Shaping a nanobody against an antibiotic biosynthesis monooxygenase

An asparagine sat on one strand of our target, an antibiotic biosynthesis monooxygenase, offering a polar handle among largely hydrophobic neighbours. Helices and a loop completed the site. Every structure and outcome I will describe was a model's prediction, plausible but never verified by measurement.

The target sequence: MITVSNRIPVHPDHSEAFEKRFQERLGLVDKMDGFIAYRLLRPTKEDQPYVVLTFWESEEKFRAWTSSDEFREQHKKERTLGPEAFTGPVQLEVHEIAQESGATLS

The starting nanobody: QVKLEESGGGLVQAGRSLRLSCAASEHLDDFLILGWFRQAPGKERESVAVIYQTVGIIFYADSVKGRFTISRDNAKKTLYLQMNSLKPEDTAVYYCAAGKEYSYSDLSWGQGTQVTVSS

Predicted structure:
């Protein structure tokens, strides 16, 4: 099981619009084989980015998504905020889950 | 091995417009990162306009917001940078970049095209 994190610097004045518009993009990726879960992480401090966090069974399953027609269809629906909403480049990170414990989050 | 070839650079007077093109050897939808970068003499290479495909976000550097627009023609496998209201500080070598991996260190780069903006 892996996580894929997109770290997105969003201007604080655009936080509500970002969350609303980004939510509308879930309808394709959450149907993919090997998709486990999605989390949108809101920064708690001004100098921290939003994180779009997805959980996948494997990196191979994630790459099958990025190579799929569903992924390309997502690009056609691209209605993003204007350039004033983003304060820096996006960073994408992939991690294996080496340890986990605790109850299922809801 | 993607090949990227920039064109459309040149000498232009301040206040004028220029459009850069980048022809790719593969379909643009196959990449996670697509963008334009520039390097001015004596400066580090910087991102100008970048498309992050996994999240559908386009980032522009503050210095070009409102003046530059990234776009693409998927049928022609071509990425564009429309540069309006050019300023002398826009003078640089402009590079097209594309990547299928997660890190900027894994980008494939074109050879670059010189843009010179005279006052």
């Amino acid at each position: 099981m892996i996580t894929v994190s997109n770290r997105i610097p969003v201007h604080p004045d655009h936080s509500e619009a970002f969350e609303k518009r980004f939510q509308e993009r879930l309808g394709l990726v959450d149907k993919m084989d090997g998709f486990i879960a999605y989390r949108l992480l809101r920064p708690t401090k001004e100098d921290q980015p939003y994180v779009v966090l997805t959980f996948w069974e494997s990196e191979e399953k994630f790459r099958a998504w990025t190579s799929s027609d569903e992924f390309r269809e997502q690009h056609k629906k691209e209605r993003t905020l204007g350039p004033e909403a983003f304060t820096g480049p996006v960073q994408l990170e992939v991690h294996e889950i080496a340890q986990e414990s605790g109850a299922t989050l809801s | 091995q993607v090949k990227l070839e920039e064109s459309g650079g040149g000498l232009v007077q301040a206040g004028r417009s220029l459009r850069l093109s980048c022809a790719a050897s593969e379909h643009l939808d196959d990449f996670l990162i697509l963008g334009w970068f520039r390097q001015a003499p004596g400066k580090e290479r910087e991102s100008v306009a970048v498309i992050y495909q996994t999240v559908g976000i386009i980032f522009y550097a503050d210095s070009v917001k409102g003046r530059f627009t990234i776009s693409r023609d998927n049928a022609k496998k071509t990425l564009y940078l429309q540069m309006n209201s050019l300023k002398p500080e826009d003078t640089a070598v402009y590079y097209c970049a594309a990547g299928k991996e997660y890190s900027y260190s894994d980008l494939s780069w074109g050879q670059g095209t010189q843009v010179t903006v005279s006052s």

Numbering runs sequentially along each chain, without an antibody scheme. At the start, the binder's CDR2 lay against that asparagine, N6, and the target's I8, F22 and F86–V90 loop. CDR1 reached the target's T66 and R72, while CDR3 met its E59, R63, L92 and V94. Replacements were always in the binder, and each variant was built on the running best and compared with it.

1. With D29P+I57M in place, predicted binding fell sharply. The binder's P29 still rested against the target's R72, and M57 lay on the target's I8 and F86 just as isoleucine had. Proline gave up a negative charge beside an arginine, and methionine is more flexible than isoleucine, but the contacts themselves explained little. We stayed with the starting design.

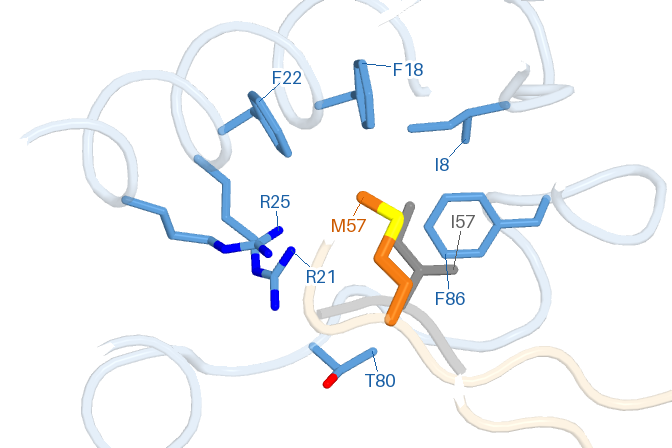
I57M near the target's I8, F22 and F86, with the old side chain gray, the new one orange and target residues blue. Throughout, dashed lines are the polar contacts of just the one model drawn; the description keeps to bonds found in a majority of the models.

2. Against the running best, Q53R+T54S+Y102G was predicted to win on binding. The binder's R53 kept a backbone hydrogen bond to the target's H75, and S54 kept the bond to the target's N6, though both shed packing. Glycine at 102 surrendered tyrosine's hydrogen bonds to the target's E59 and R63 and most of its packing, while the backbone of the binder's E101 gained a bond to R63. Perhaps a more flexible CDR3 settled better, but no replacement could be credited alone. All three were carried forward.

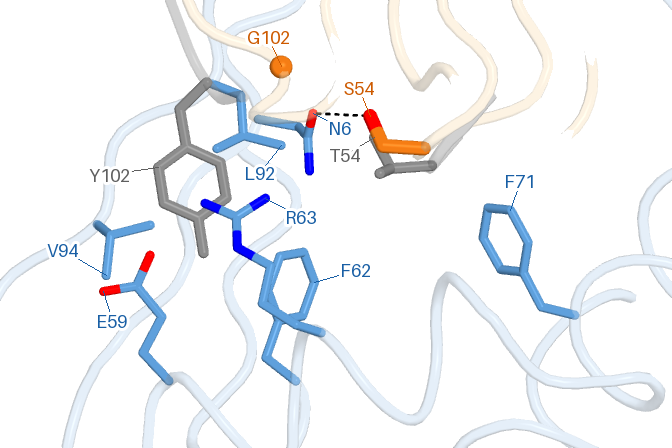
T54S and Y102G with the target's N6, E59, R63, L92 and V94.

3. The modelled effect of K100L+E101K on binding was unfavorable. Binder position 100 only grazed the target's R63 either way. E101 had made a salt bridge and a backbone hydrogen bond with that arginine, and lysine lost both. Escaping the like charge of the target's E59 apparently did not compensate.

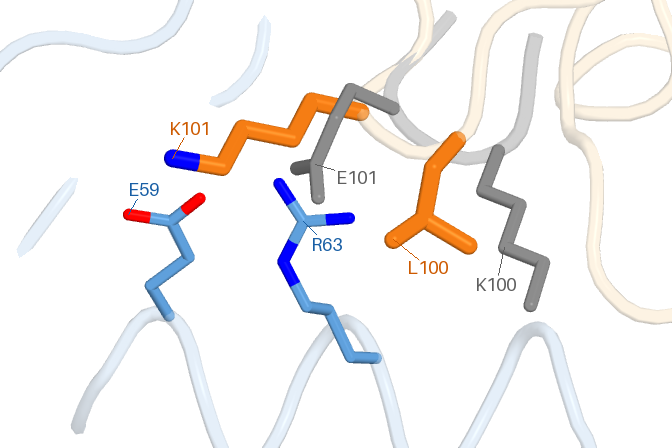
E101K and K100L beside the target's E59 and R63.

4. With S54Y+F59S+K100R in place, computed binding dropped steeply. The binder's Y54 spread across the target's V4, N6, F62, T66, F71 and L92, but lost serine's hydrogen bond to N6. S59 gave up the ring that had lain on the target's G88 and P89, and R100 remained peripheral. Broader packing did not rescue this combination.

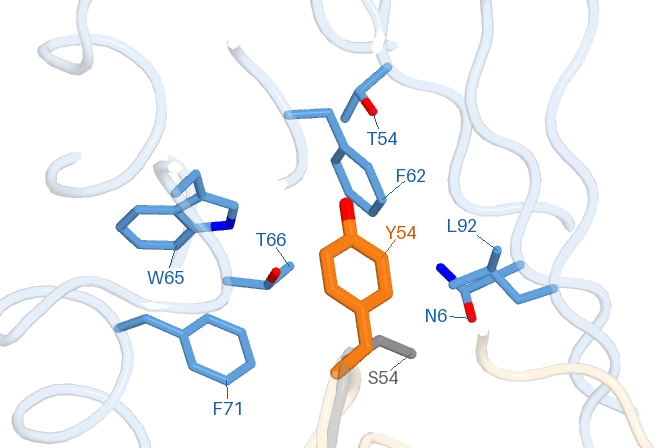
S54Y among the target's N6, F62, T66, F71 and L92.

5. Against the running best, R53W+V55W+I57V was expected to lose heavily on binding. The binder's W53 added packing and a hydrogen bond at the target's H75, and V57 kept isoleucine's partners. W55 reached the target's V52 and bonded to N6, but valine's backbone bonds to the target's R21 and R25 vanished, as did the bond from the binder's S54 to N6. I suspect the bulky rings displaced the loop.

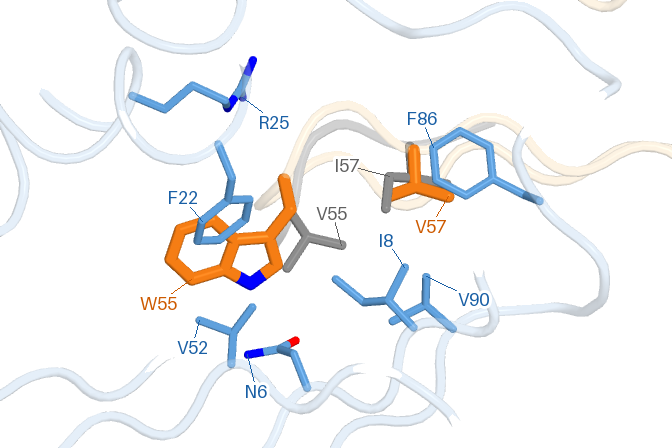
V55W and I57V with the target's N6, I8, F22, V52 and F86.

6. The predicted effect of Y52S+R53L+F59S was roughly neutral for binding. The binder's serines kept contact with the target's V90 and G88 but let go of P89, and S52 lacked tyrosine's bond to the V90 backbone. Meanwhile, L53 packed against the target's H75, the binder's D30 formed a salt bridge with the target's R72, and its Y104 bonded to the V90 backbone. Gains may have offset losses, and the running best stood.

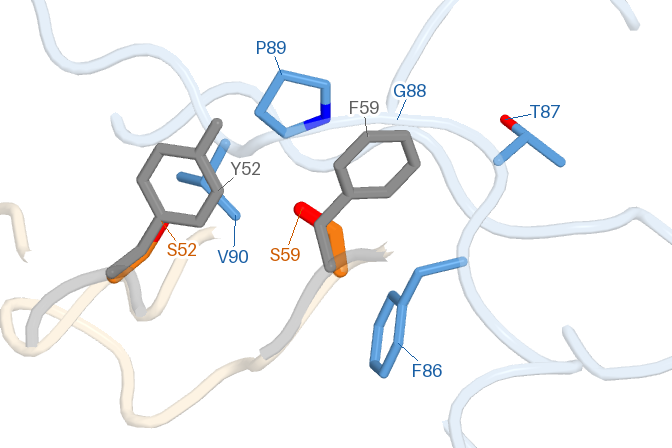
F59S and Y52S along the target's G88, P89 and V90.

7. With V55A+G56L in place, modelled binding fell a long way. Valine had nestled against the target's N6, I8 and F22; alanine reached only I8 and lost the backbone bonds to the target's R21 and R25. The binder's L56 added packing on the target's R25, Q74 and H75, which probably could not make up for an underfilled hydrophobic pocket.

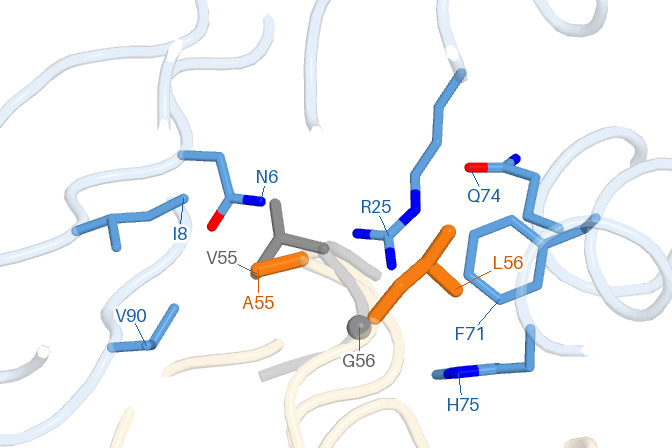
V55A and G56L near the target's N6, I8, R25, Q74 and H75.

8. Against the running best, G56E+G102Y was predicted to lose on binding. The binder's E56 touched the target's H75 but lacked glycine's backbone bond to R21. The restored Y102 recovered its old contacts, while the binder's R53 and E101 lost their backbone bonds to the target's H75 and R63. Both glycines may have allowed backbone shapes that side chains hindered.

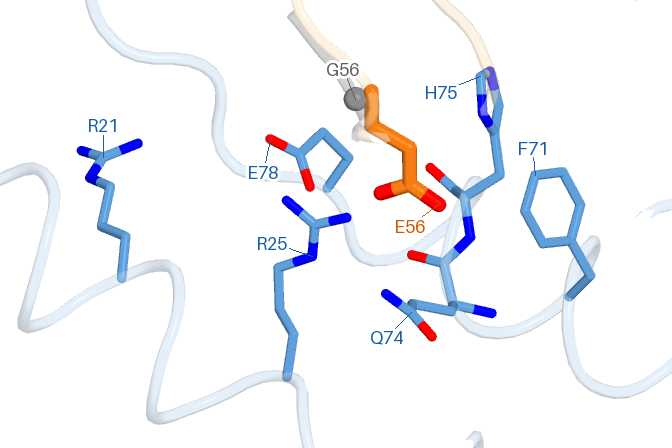
G56E near the target's R21, R25 and H75.

9. The computed effect of D29E+L32T+I58S on binding was strongly unfavorable. The binder's E29 still met the target's R72, T32 still met its T66 and F71, and S58 stayed at the fringe of its F86. The contacts left this loss unexplained, although threonine and serine offer less hydrophobic surface than the residues they replaced.

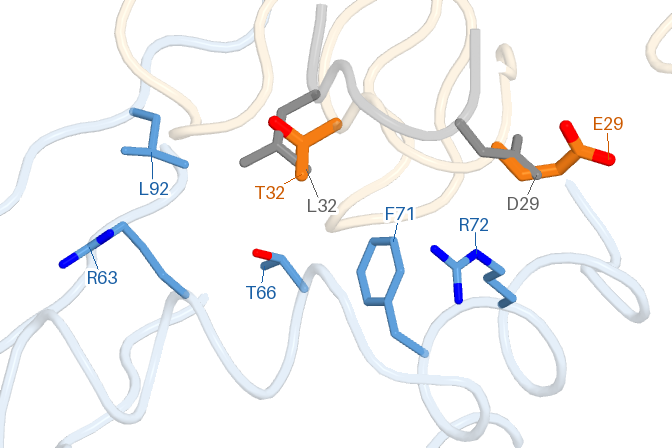
L32T and D29E with the target's T66, F71 and R72.

10. With I58L+E101W in place, predicted binding fell. Binder position 58 remained marginal. W101 lay across the target's E59, F62 and R63, but gave up the salt bridge and backbone bond to R63. That charged patch seemed to prefer a polar partner to a large ring.

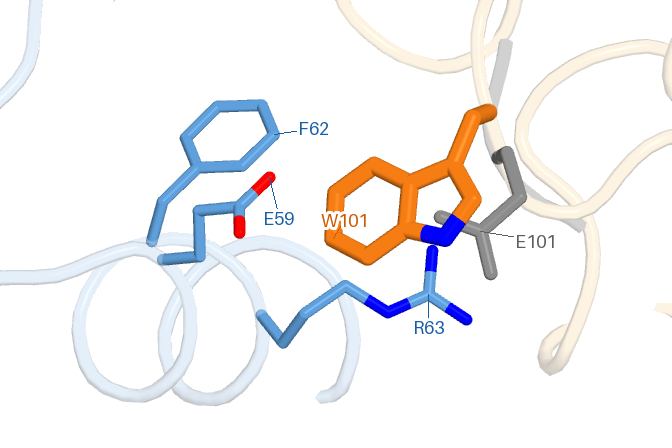
E101W against the target's E59, F62 and R63.

11. Against the running best, E101P+G102Y was expected to lose badly on binding. The binder's P101 left the target's R63 for T66, and this time Y102 lay on the target's E59 and R63 without hydrogen bonding to either. Proline restricts the backbone and has no amide hydrogen, so it may have reshaped CDR3.

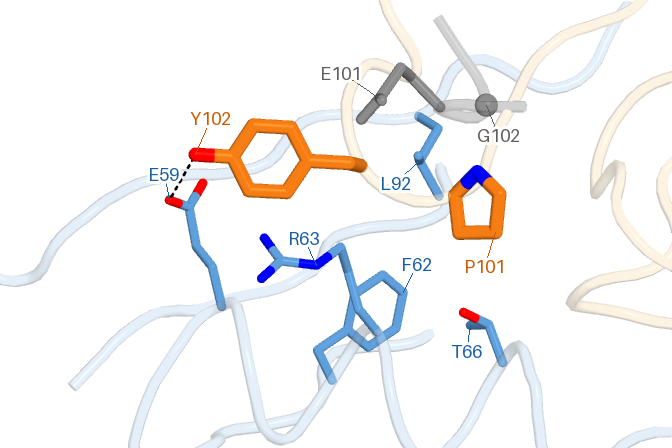
E101P and G102Y near the target's E59, R63 and T66.

12. The modelled effect of V55A+G102S was very unfavorable for binding. Alanine again failed to reach the target's F22. The binder's S102 gained packing on the target's L92, but its neighbour E101 lost the backbone bond to the target's R63, as had happened with tyrosine at 102. Either replacement could have been costly.

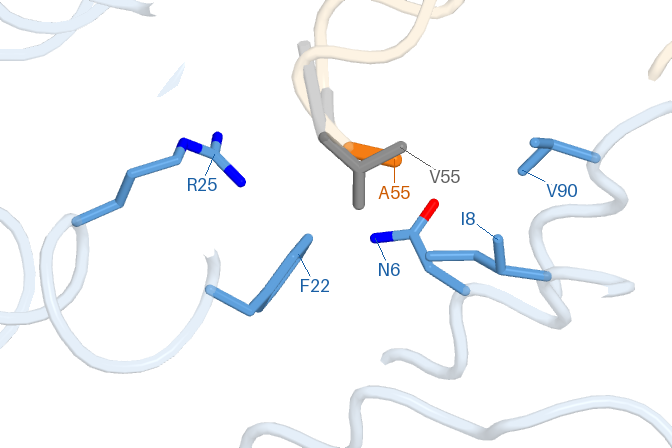
V55A with the target's N6, I8, F22 and R25.

13. With Y52V+F59S in place, computed binding dropped sharply. The binder's V52 touched the target's V90 but lost P89 and the backbone hydrogen bond, and S59 found no lasting partner. Flat rings suit a proline surface, yet variant 6 had lost both rings and held level. Their value probably depended on what else changed.

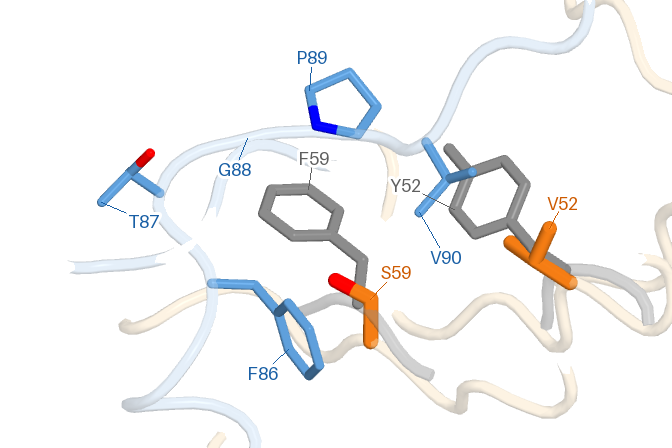
F59S and Y52V beside the target's G88, P89 and V90.

14. Against the running best, S103Y+Y104D was predicted to win on binding. Serine at 103 had only brushed the target's L92; tyrosine packed on L92 and V94 and hydrogen bonded to the target's R63. Binder position 104 made only glancing contact before and after. Y103 thus took over much of the original Y102's role while leaving the glycine in place, a plausible source of the gain, though it was not tested alone. Both replacements joined the running best.

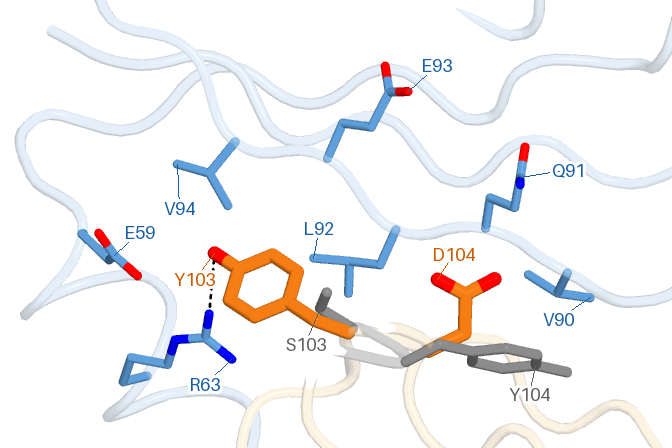
S103Y and Y104D with the target's R63, Q91, L92 and V94.

15. The predicted effect of V55W+I58F on binding was unfavorable. The binder's W55 traded the target's I8 for V52 and a backbone bond to R25, while F58 reached the target's T80. As in variant 5, the binder's S54 and G56 lost their bonds to the target's N6 and R21, again suggesting crowding.

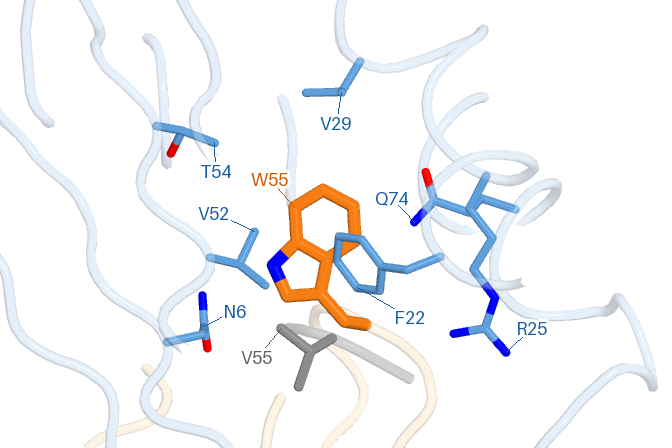
V55W among the target's N6, F22, R25 and V52.

16. With D29N+G56L+I57L in place, modelled binding fell steeply, and the model could not place the nanobody reliably. Previously, the binder's D29 had formed a salt bridge with the target's R72, G56 had bonded to its R21, and I57 had packed on its I8, F22 and F86. Asparagine removed a charge and the leucines altered the loop's shape, but I could not say what mattered most.

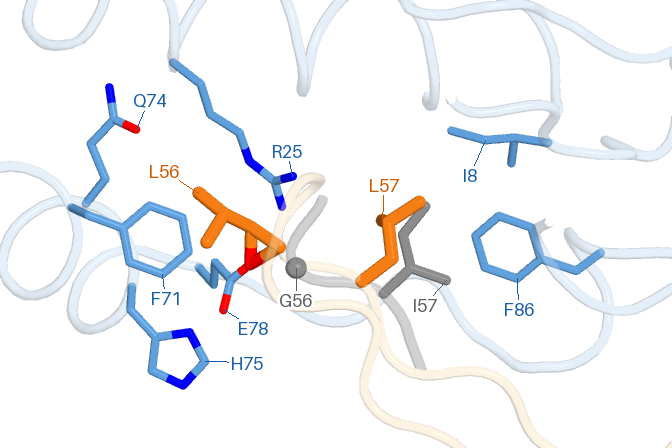
I57L and G56L near the target's I8, R25, H75 and F86.

17. Against the running best, Y52Q+E101S was expected to lose on binding. The binder's Q52 held the target's V90 but not P89. S101 kept the backbone bond to the target's R63 without packing on it, and the binder's Y103 lost its own bond to that arginine. Glutamate may have helped hold R63 in position.

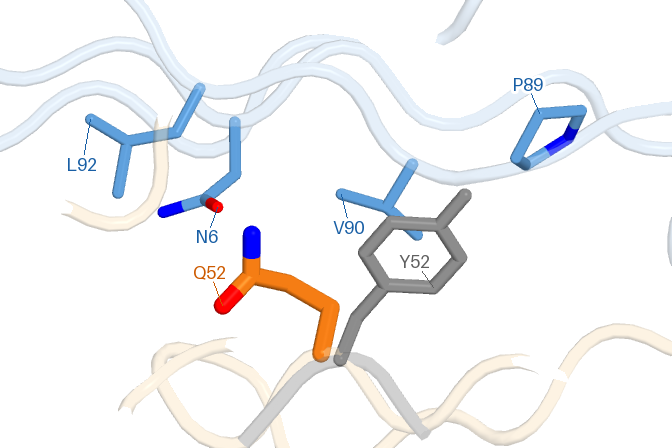
Y52Q with the target's P89, V90 and L92.

18. The computed effect of G56A+G102N+D104K was strongly unfavorable for binding. The binder's A56 kept the bond to the target's R21 and added contact with H75, N102 bonded to the target's E59, and K104 had no consistent partner. However, the binder's E101 and Y103 both lost their hydrogen bonds to the target's R63, which may have outweighed the additions.

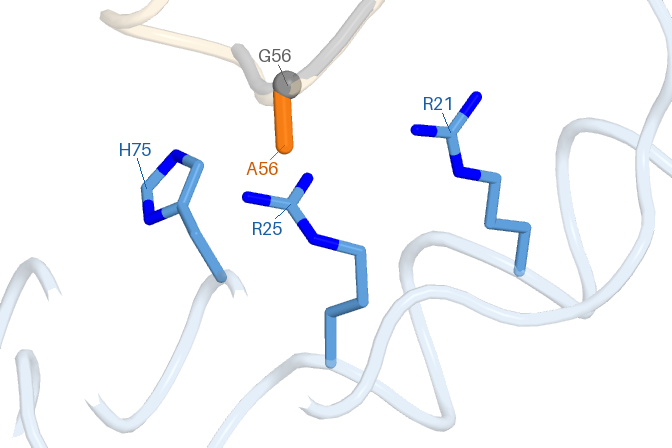
G56A beside the target's R21, R25 and H75.

19. With L32W+V55Y in place, predicted binding fell markedly. Both rings kept their predecessors' packing partners and added more, W32 reaching the target's L92 and Y55 its V52. Yet the binder's G56 lost its bond to the target's R21, as it had with tryptophan at 55. Once more, the loop appeared to accommodate bulk poorly.

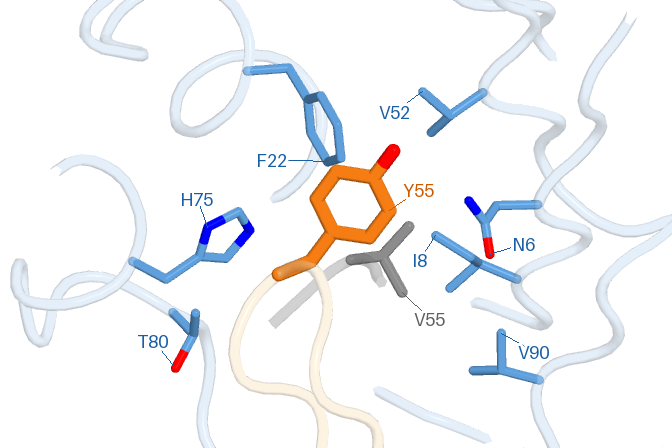
V55Y among the target's N6, I8, F22 and V52.

The best design overall was therefore variant 14, carrying Q53R+T54S+Y102G+S103Y+Y104D. It was predicted to bind far better than the starting nanobody, and its interface was modelled with confidence.

The final sequence: QVKLEESGGGLVQAGRSLRLSCAASEHLDDFLILGWFRQAPGKERESVAVIYRSVGIIFYADSVKGRFTISRDNAKKTLYLQMNSLKPEDTAVYYCAAGKEGYDSDLSWGQGTQVTVSS

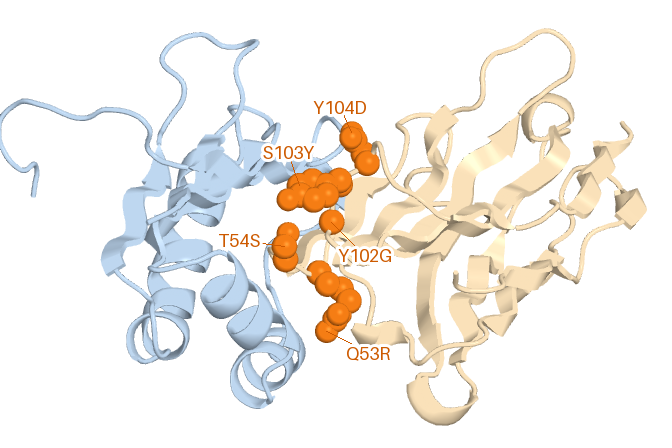
The whole final complex, with the target pale blue, the binder pale orange and side chains that differ from the start as orange spheres.

So what did this target want? Replacements always came in groups, so these preferences are inferences. In CDR2, the predictions favored a small hydroxyl side chain at 54 to bond with the target's N6, and compact, branched hydrophobics, V55 and I57, against its I8, F22 and F86. They favored glycine at 56, with its backbone bonded to the target's R21. Every variant that shrank or enlarged 55, or put a side chain on 56, fared worse.

In CDR3, the predictions favored glutamate at 101 beside the target's R63, glycine at 102, and tyrosine at 103, with its ring on the target's L92 and V94 and a hydrogen bond to R63. Around the edges, the binder's D29 supplied an acid for the target's R72, and L32 a medium hydrophobic side chain for its T66 and F71. The binder's Y52 and F59 covered the target's G88–V90 stretch, though one variant managed without them. Framework residues Y60 and K65 rested on the target's P83.

Above all, the predictions favored keeping the hydrogen bonds to the target's N6, R21 and R63, and avoiding larger side chains that bought extra packing at their expense.